A phenylalanine at the start of a target helix is the landmark of this site, with leucines beside it and a short strand and polar residues nearby. The target is a bacterial DNA polymerase beta domain protein region, and the binder is a 78-residue helical minibinder. Every structure and binding outcome here comes from a computer prediction, and none has been measured in an experiment.

Target sequence: MDRQGVLDLLDAHRDRLDEFAVKALFLFGSVARDEARSDSDVDFLVEFDRPVGLFTLLGLKAYLEELLGCSVDVGTPSSLRPHLRERVLREAVRAI

Starting binder: SSPLEAALRILKRIAFDPEVRRPFFSKYGERTAREILAATVEELKAMIREAEESPGASKQFLEDLKEYLREAKKVLAQ

This is the structural model for those sequences.
């Protein structure tokens, strides 16, 4: 799925993402660069509006995988390693 | 398969398998990983309360949730 397809699909499902406490969702990596292959993961950074545990976090991952039909990786901005932070934040595209 | 089953499997492995625990803490960093586990404790408490109020809840499922709650607390205490 290409970048715009991901963005459009996520925008259409905003209400469901609110149920996972999603305040903001950023797309990065190969899909954000329009360089994804058919077997590429879709990489997201998520900002939550409240503390969430593993059940919510893995629930969000599973929901996004079902919605997009491909593997998804979900991280937080604090999970970015310093040497990758500048590049990722520069290429990130706000989906929510 | 289900988000519930995935979360329980990951939590058990975080408690008992350093090869899962270490990447989890590395991925999120110490502070964020502990915040996630603390929130997981609250999610488990809520699930336990709901199961105790449900006439159809399996006794084994309830005992499993309580075991997972105890294991999550042990990781937080480390």
């Amino acid at each position: 799925m290409d970048r715009q397809g991901v963005l459009d699909l996520l925008d259409a499902h905003r209400d469901r993402l609110d149920e996972f406490a999603v305040k903001a969702l950023f797309l990065f990596g190969s899909v954000a660069r329009d360089e994804a292959r058919s077997d590429s993961d879709v990489d997201f950074l998520v900002e939550f509006d409240r503390p969430v545990g593993l059940f919510t976090l893995l629930g969000l991952k599973a929901y996004l995988e079902e919605l997009l039909g491909c593997s998804v990786d979900v991280g937080t901005p604090s999970s970015l390693r310093p040497h990758l932070r500048e590049r990722v934040l520069r290429e990130a595209v706000r989906a929510i | 398969s289900s988000p519930l089953e995935a979360a329980l499997r990951i939590l058990k492995r975080i408690a008992f398998d350093p090869e899962v625990r270490r990447p989890f803490f590395s991925k999120y960093g110490e502070r964020t990983a502990r915040e996630i586990l603390a929130a997981t404790v609250e999610e488990l408490k809520a699930m336990i309360r709901e199961a105790e109020e449900s006439p159809g809840a399996s006794k084994q499922f309830l005992e499993d949730l309580k075991e997972y709650l105890r294991e999550a607390k042990k990781v937080l205490a480390q």

That phenylalanine, target F55, is surrounded by binder L4, A7 and L8 from helix 1 and T40, E43, L44 and M47 from helix 3. Binder helix 2 reaches target D73 and V74 in the strand. Substitutions always refer to the binder, and each mutant is made from and compared with the current lead, initially the starting design.

Does P3M/Y28N give the binder better predicted affinity than the current lead?

Result: No, poorer. In helix 1, M3 gains a firmer contact with target L58 than proline had. In helix 2, N28 gives up the tyrosine's contacts with target L57 and T76 and its hydrogen bond to the V74 backbone, while binder K27 loses its bonds to target D73 and V74. The small, polar asparagine may suit this partly hydrophobic spot poorly, but neither substitution is tested alone.

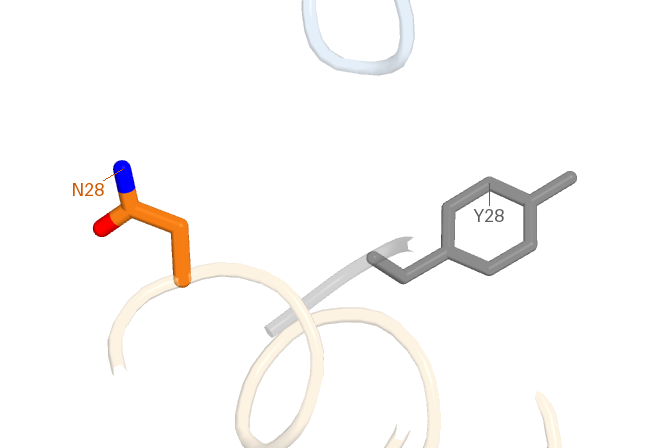
Y28N, with the old binder laid onto the new pose, the old side chain gray and the new one orange; target residues, blue in close-ups, are too distant to appear. These views use one predicted model apiece and draw its polar contacts as dashes; the text follows the consensus of the predictions, so the two can differ.

Where does A39S stand against the current lead in predicted binding?

Result: Level with it. In helix 3, alanine touches target P51 and V52, whereas serine keeps only V52, and binder Y28 picks up target S79. Serine is barely larger, which probably explains the easy fit beside this loop. The substitution is not kept.

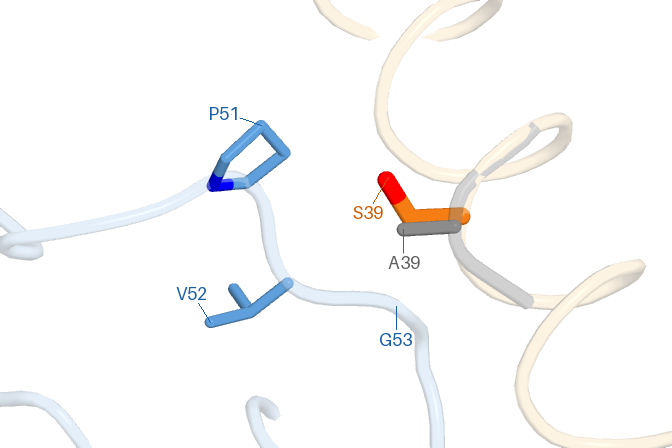
A39S beside target P51, V52 and G53.

Is R13K predicted to be a poorer binder than the current lead?

Result: No, an equivalent one. Neither side chain at this helix 1 position makes lasting contact with the target, and the positive charge is preserved. The lead is unchanged.

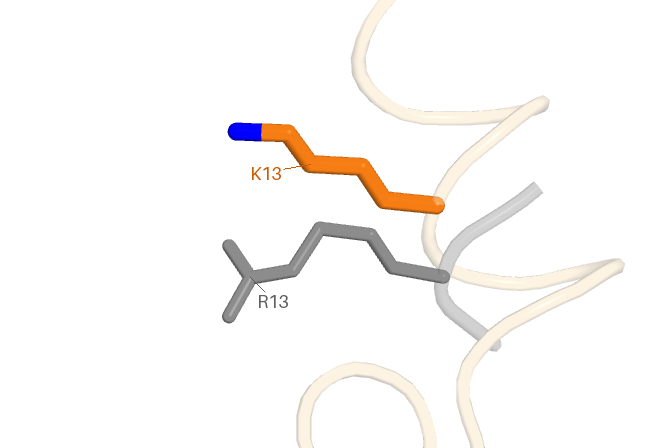
R13K, with no target residue near enough to draw.

Is S26W predicted to make the binder stickier?

Result: No, likely unchanged. The helix 2 serine hydrogen bonds to target R81, and tryptophan lies against that arginine instead, as aromatic rings often do. Binder Y28 also gains target S79. The trade brings no net benefit and is not kept.

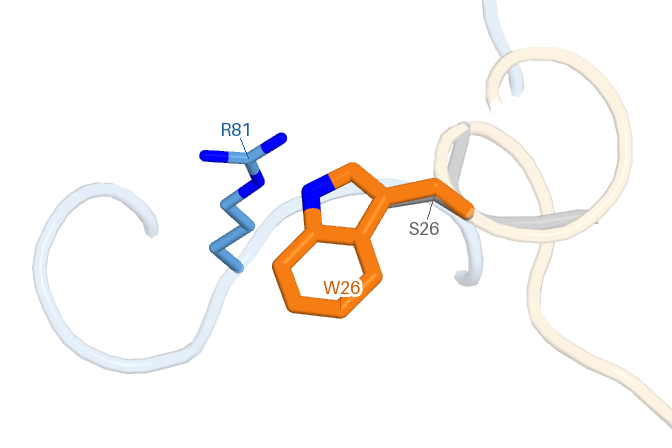
S26W next to target R81.

What effect does S26T have on computed affinity?

Result: None discernible. Threonine retains a hydroxyl but loses the hydrogen bond to target R81. Together with the tryptophan mutant, this suggests that the bond contributes little. S26 stays.

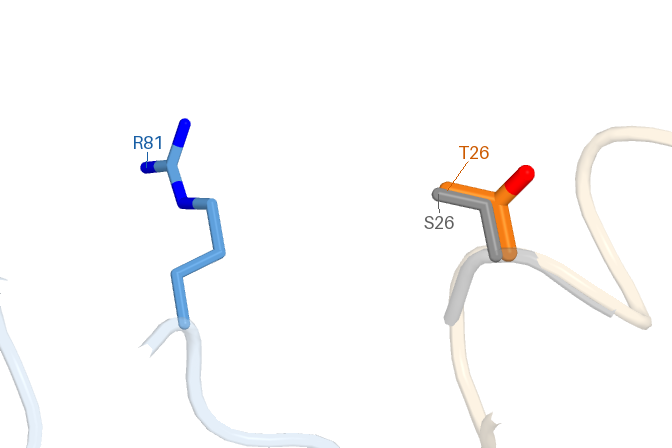
S26T next to target R81.

Does F24M/E43L improve predicted affinity over the current lead?

Result: No, it is far poorer. The mutant cannot be placed reliably on the target, so its contacts are unknown. In the lead, F24 of helix 2 rests against target L54, while E43 of helix 3 hydrogen bonds to the backbone of target G53, F55 and T56 and to the T56 side chain. A carboxylate suits the free backbone NH groups at the start of a helix, and leucine cannot bond to them. That is a plausible cause, though F24M may contribute.

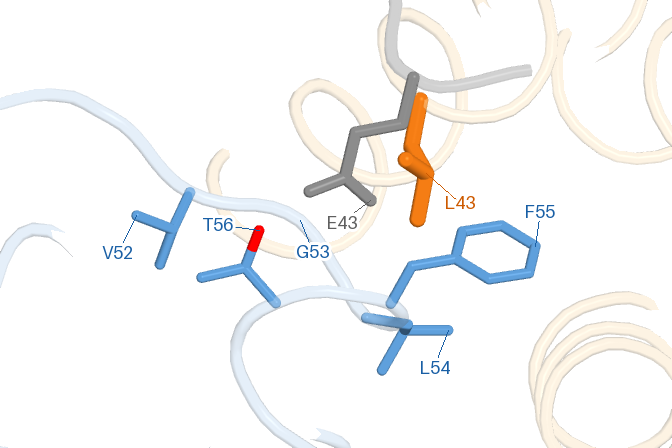
E43L, with the mutant laid onto the earlier design's pose, beside target V52, G53, L54, F55 and T56.

How does L8I compare with the current lead in modelled binding?

Result: They are level. Isoleucine in helix 1 touches target F55 just as leucine does, so either hydrophobic shape seems adequate. Binder Y28 gains target S79, and K27 loses its hydrogen bond to target V74. The substitution is set aside.

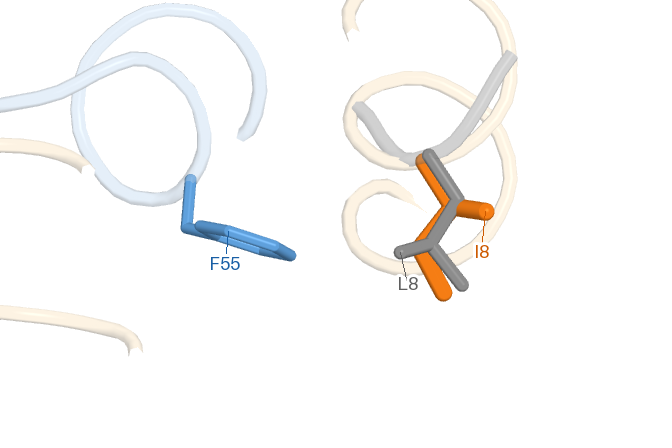
L8I against target F55.

Is Y28L/T32V expected to bind more poorly than the current lead?

Result: No, about equally. L28 loses the tyrosine's contacts and only grazes target S79. V32, in helix 3, lacks the hydroxyl that bonded to target S78, and binder K27 lets go of target D73 and V74. These polar bonds therefore look dispensable here, and their loss alone may not explain the P3M/Y28N result. The contacts do not show what compensates. Neither substitution is kept.

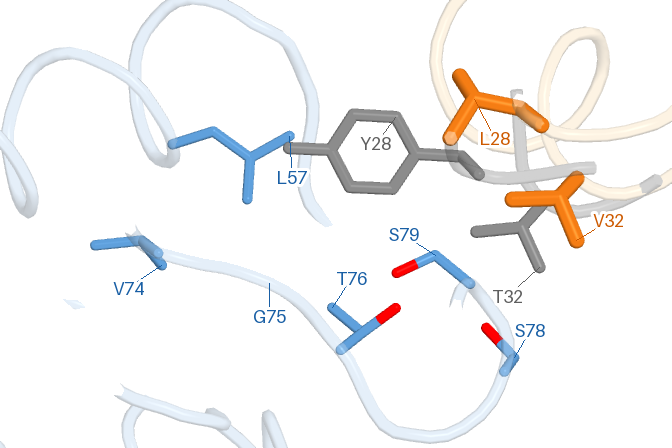
Y28L/T32V near target L57, V74, T76, S78 and S79.

Is L8K/A39P likely to make the modelled binder stickier?

Result: No, likely less sticky. K8 leaves target F55, and binder E43 also loses its contact with that ring, while K27 loses its bond to target V74. P39 still touches target P51 and V52, but proline tends to strain a helix. Either that strain or a charge replacing a hydrophobic contact could be responsible.

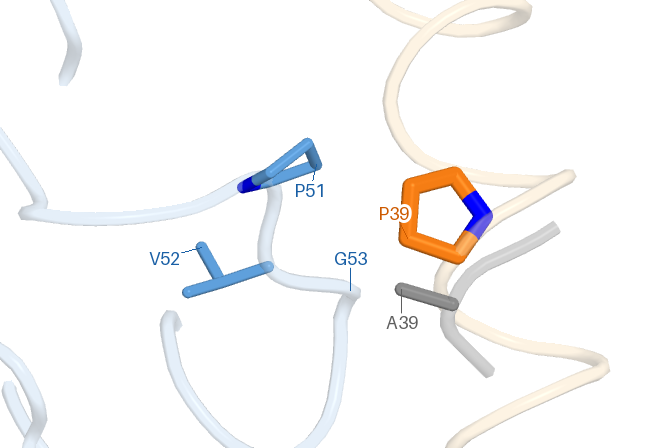
A39P beside target P51, V52 and G53.

How does A15L affect predicted affinity?

Result: Affinity increases greatly, and this mutant becomes the current lead. The contacts do not explain the gain. Neither alanine nor leucine at this helix 1 position consistently touches the target. Binder L11 and T40 even lose side-chain contact with target L54, and E43 loses its bond to target G53. The larger side chain may fill space within the binder and steady its helices.

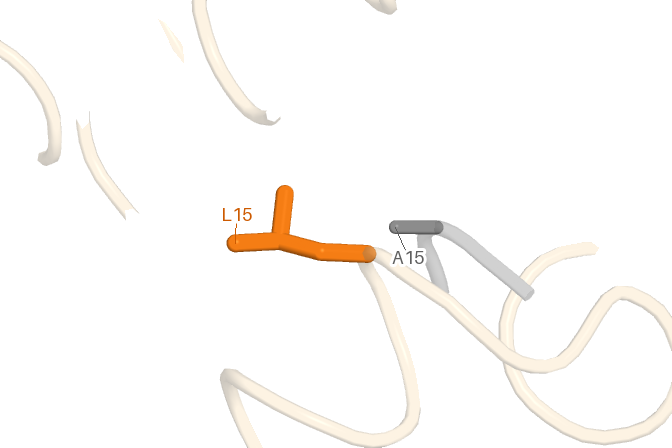
A15L, with no target residue near enough to draw.

Does L4W/E43L give better predicted affinity than the current lead?

Result: No, far poorer. W4 in helix 1 and L43 both still touch target F55, but the glutamate's hydrogen bonds to target L54, F55 and T56 are gone. Binder L11 shifts from target F55 to L54, F24 leaves L54, and L44 leaves F55. Both mutants containing E43L fall steeply, which points to the glutamate, although each carries another substitution.

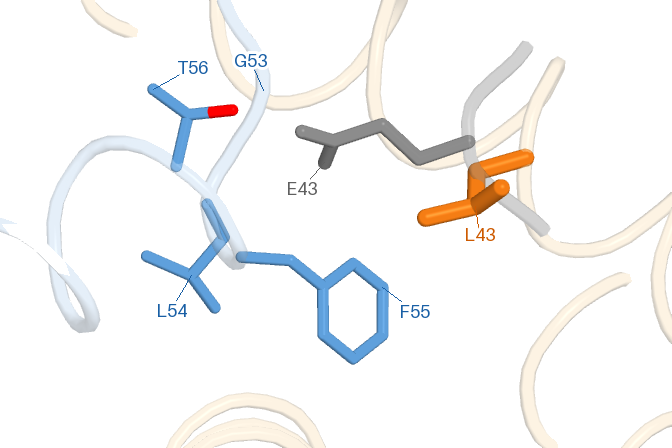
E43L facing target G53, L54, F55 and T56.

Where does I36V/T40Y stand relative to the current lead in predicted binding?

Result: Far behind, with no dependable placement on the target. In the lead, these helix 3 residues sit close to the target chain: I36 against target G53 and L54, and T40 against F55 with a hydrogen bond to the L54 backbone. Tyrosine may be too bulky for the threonine's place, and valine may underfill the isoleucine's. Their effects cannot be separated.

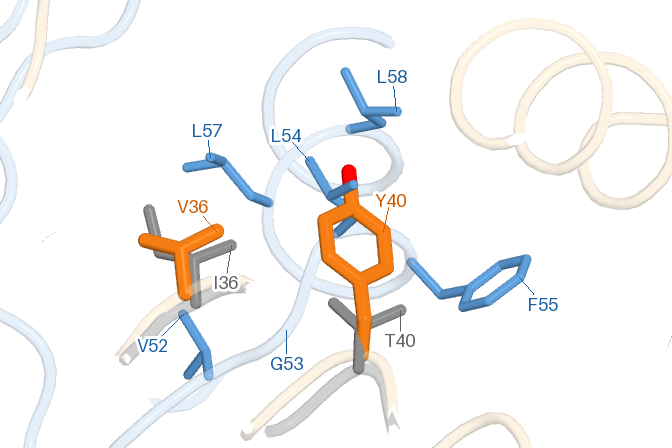
I36V/T40Y, with the mutant laid onto the earlier design's pose, near target G53, L54, F55, L57 and L58.

Is I36V/L44A a poorer predicted binder than the current lead?

Result: Yes, much poorer. V36 keeps target L54 but loses G53, and A44, also in helix 3, only brushes target F55. Binder L4, I14 and K27 lose their respective contacts with target F55, L54 and D73. Gains by binder L11, E43 and L65 do not compensate. Shortening both side chains probably loosens the fit around the target's hydrophobic ridge.

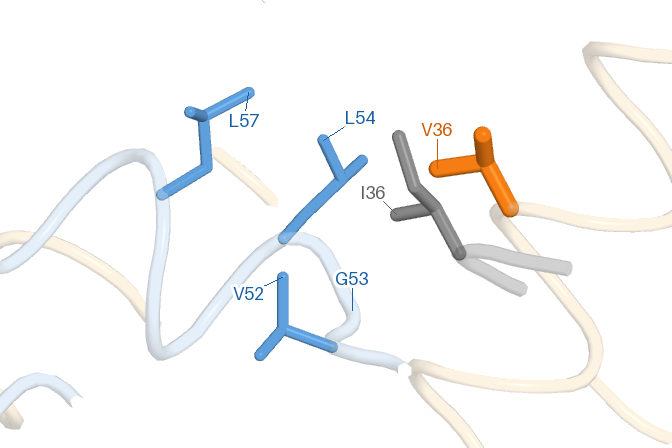
I36V near target V52, G53, L54 and L57.

Is L4F/A7Y expected to make the binder stickier?

Result: No, likely unchanged. F4 keeps the contact with target F55, and Y7 adds target G59 to the alanine's F55 and L58. At target L54, binder L11 gains contact as F24 loses it. This part of helix 1 seems to have room for aromatic rings without profiting from them. The lead stays.

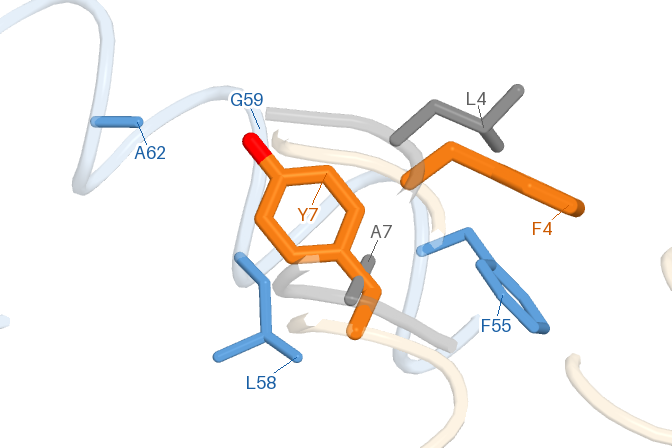
L4F/A7Y near target F55, L58, G59 and A62.

What does P55K do to computed affinity?

Result: Nothing discernible. Binder position 55 lies in a loop, and neither proline nor lysine engages the target, so the added charge apparently has nothing there to act on. It is not kept.

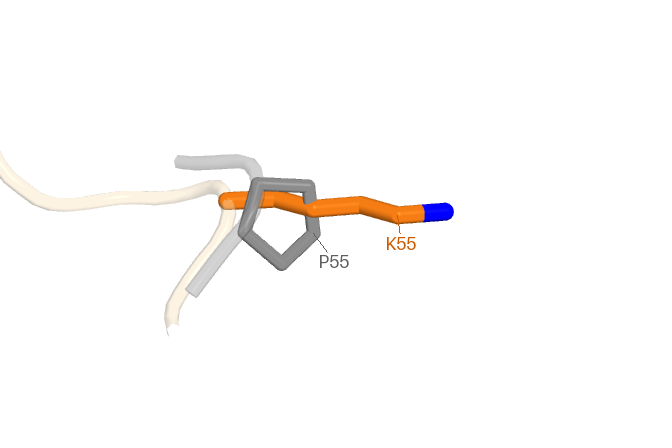
P55K, with no target residue near enough to draw.

Does L11A/A39S give better predicted affinity than the current lead?

Result: Yes, better, and it becomes the current lead, retaining A15L. In helix 1, A11 touches target L54 and F55, where leucine touched only F55. S39 keeps the contact with target V52. Binder L15 and T40 now reach target L54, and P3 reaches Y63, while binder L4, K27 and Y28 lose target F55, V74 and T76, respectively. A smaller residue at 11 may let helix 1 settle closer. The earlier neutral A39S result hints that L11A matters more, but it was obtained on a different lead.

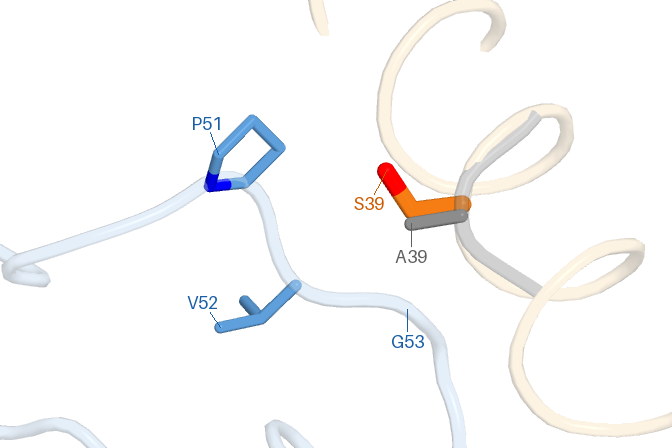
A39S near target P51, V52 and G53.

How does P3I stand against the current lead in modelled binding?

Result: Level with it. Isoleucine keeps the proline's contact with target Y63 and adds G59. Extra hydrophobic contact at this tip of helix 1 seems to be worth little, and P3 stays.

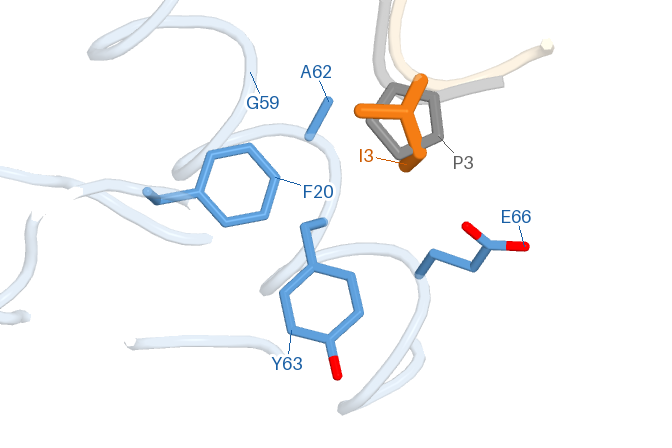
P3I near target F20, G59, A62, Y63 and E66.

Is Y28T/I36N predicted to bind more poorly than the current lead?

Result: Yes, far more poorly, and its position on the target is uncertain. In the lead, Y28 touches target L57 and S79 and bonds to the V74 backbone, while I36 covers target G53 and L54. Smaller polar residues probably leave this hydrophobic surface poorly covered. The earlier tolerance of leucine at 28 casts suspicion on I36N, but threonine may also be at fault.

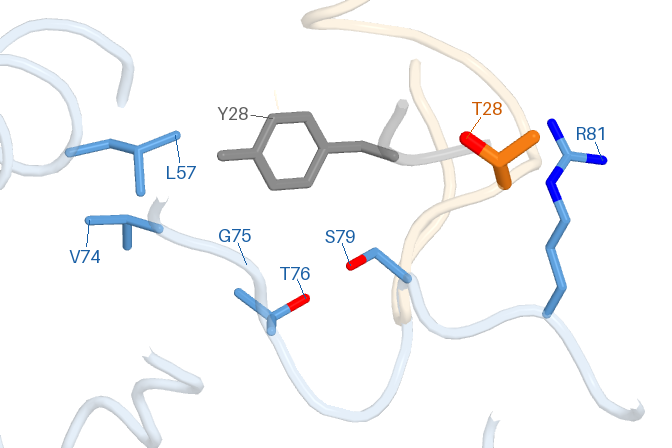
Y28T, with the mutant laid onto the earlier design's pose, near target L57, V74, T76, S79 and R81.

Is K27N/S39A likely to make the modelled binder stickier?

Result: No, likely less sticky. Short and uncharged, N27 loses the salt bridge to target D73 and only skims S79. Binder Y28 loses target L57 and V74, and T32 loses its bond to target S78. A39 touches target V52 as serine did. Loosening around helix 2 is a plausible cause, although Y28L/T32V shed similar contacts without penalty, and the return to alanine could matter. The lead stays.

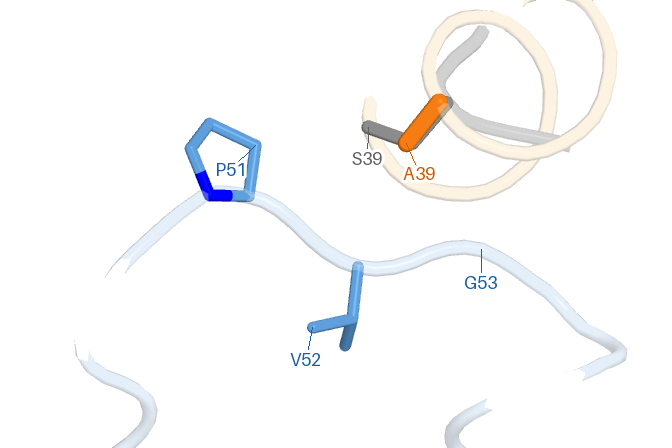
S39A near target P51, V52 and G53.

The best design overall carries L11A/A15L/A39S. It is predicted to bind far better than the starting design, and its interface is modelled with confidence.

Final binder: SSPLEAALRIAKRILFDPEVRRPFFSKYGERTAREILASTVEELKAMIREAEESPGASKQFLEDLKEYLREAKKVLAQ

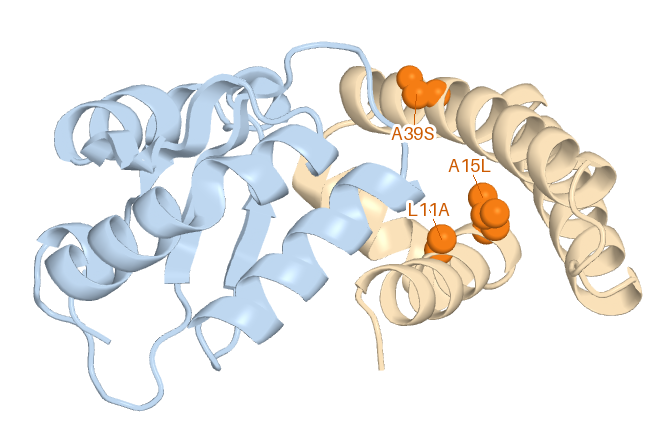
The whole final complex, with the target pale blue, the binder pale orange and side chains that differ from the start as orange spheres.

What does this target want from a binder?

The predictions favor a snug hydrophobic surround for target L54, F55 and L58, supplied by binder positions 7, 8, 10, 11, 14, 15, 24, 36, 44 and 47. Leucine at 15 gives the clearest predicted gain, and alanine at 11 with serine at 39 adds to it. They also favor glutamate at 43 and a compact threonine at 40, which hydrogen bond to the backbone where the target helix begins, alongside full-sized I36 and L44.

Toward the target's strand, K27 and a large side chain at 28 are the safer choices, though the polar bonds there are not always needed. Binder positions 13, 26 and 55 tolerate the substitutions tried, and added bulk at 3, 4 and 7 brings no predicted gain.

The changes to avoid, all inferred from paired substitutions, are leucine at 43, a bulky ring at 40, smaller residues at 36 or 44, short polar residues at 27 or 28, lysine at 8 and proline at 39.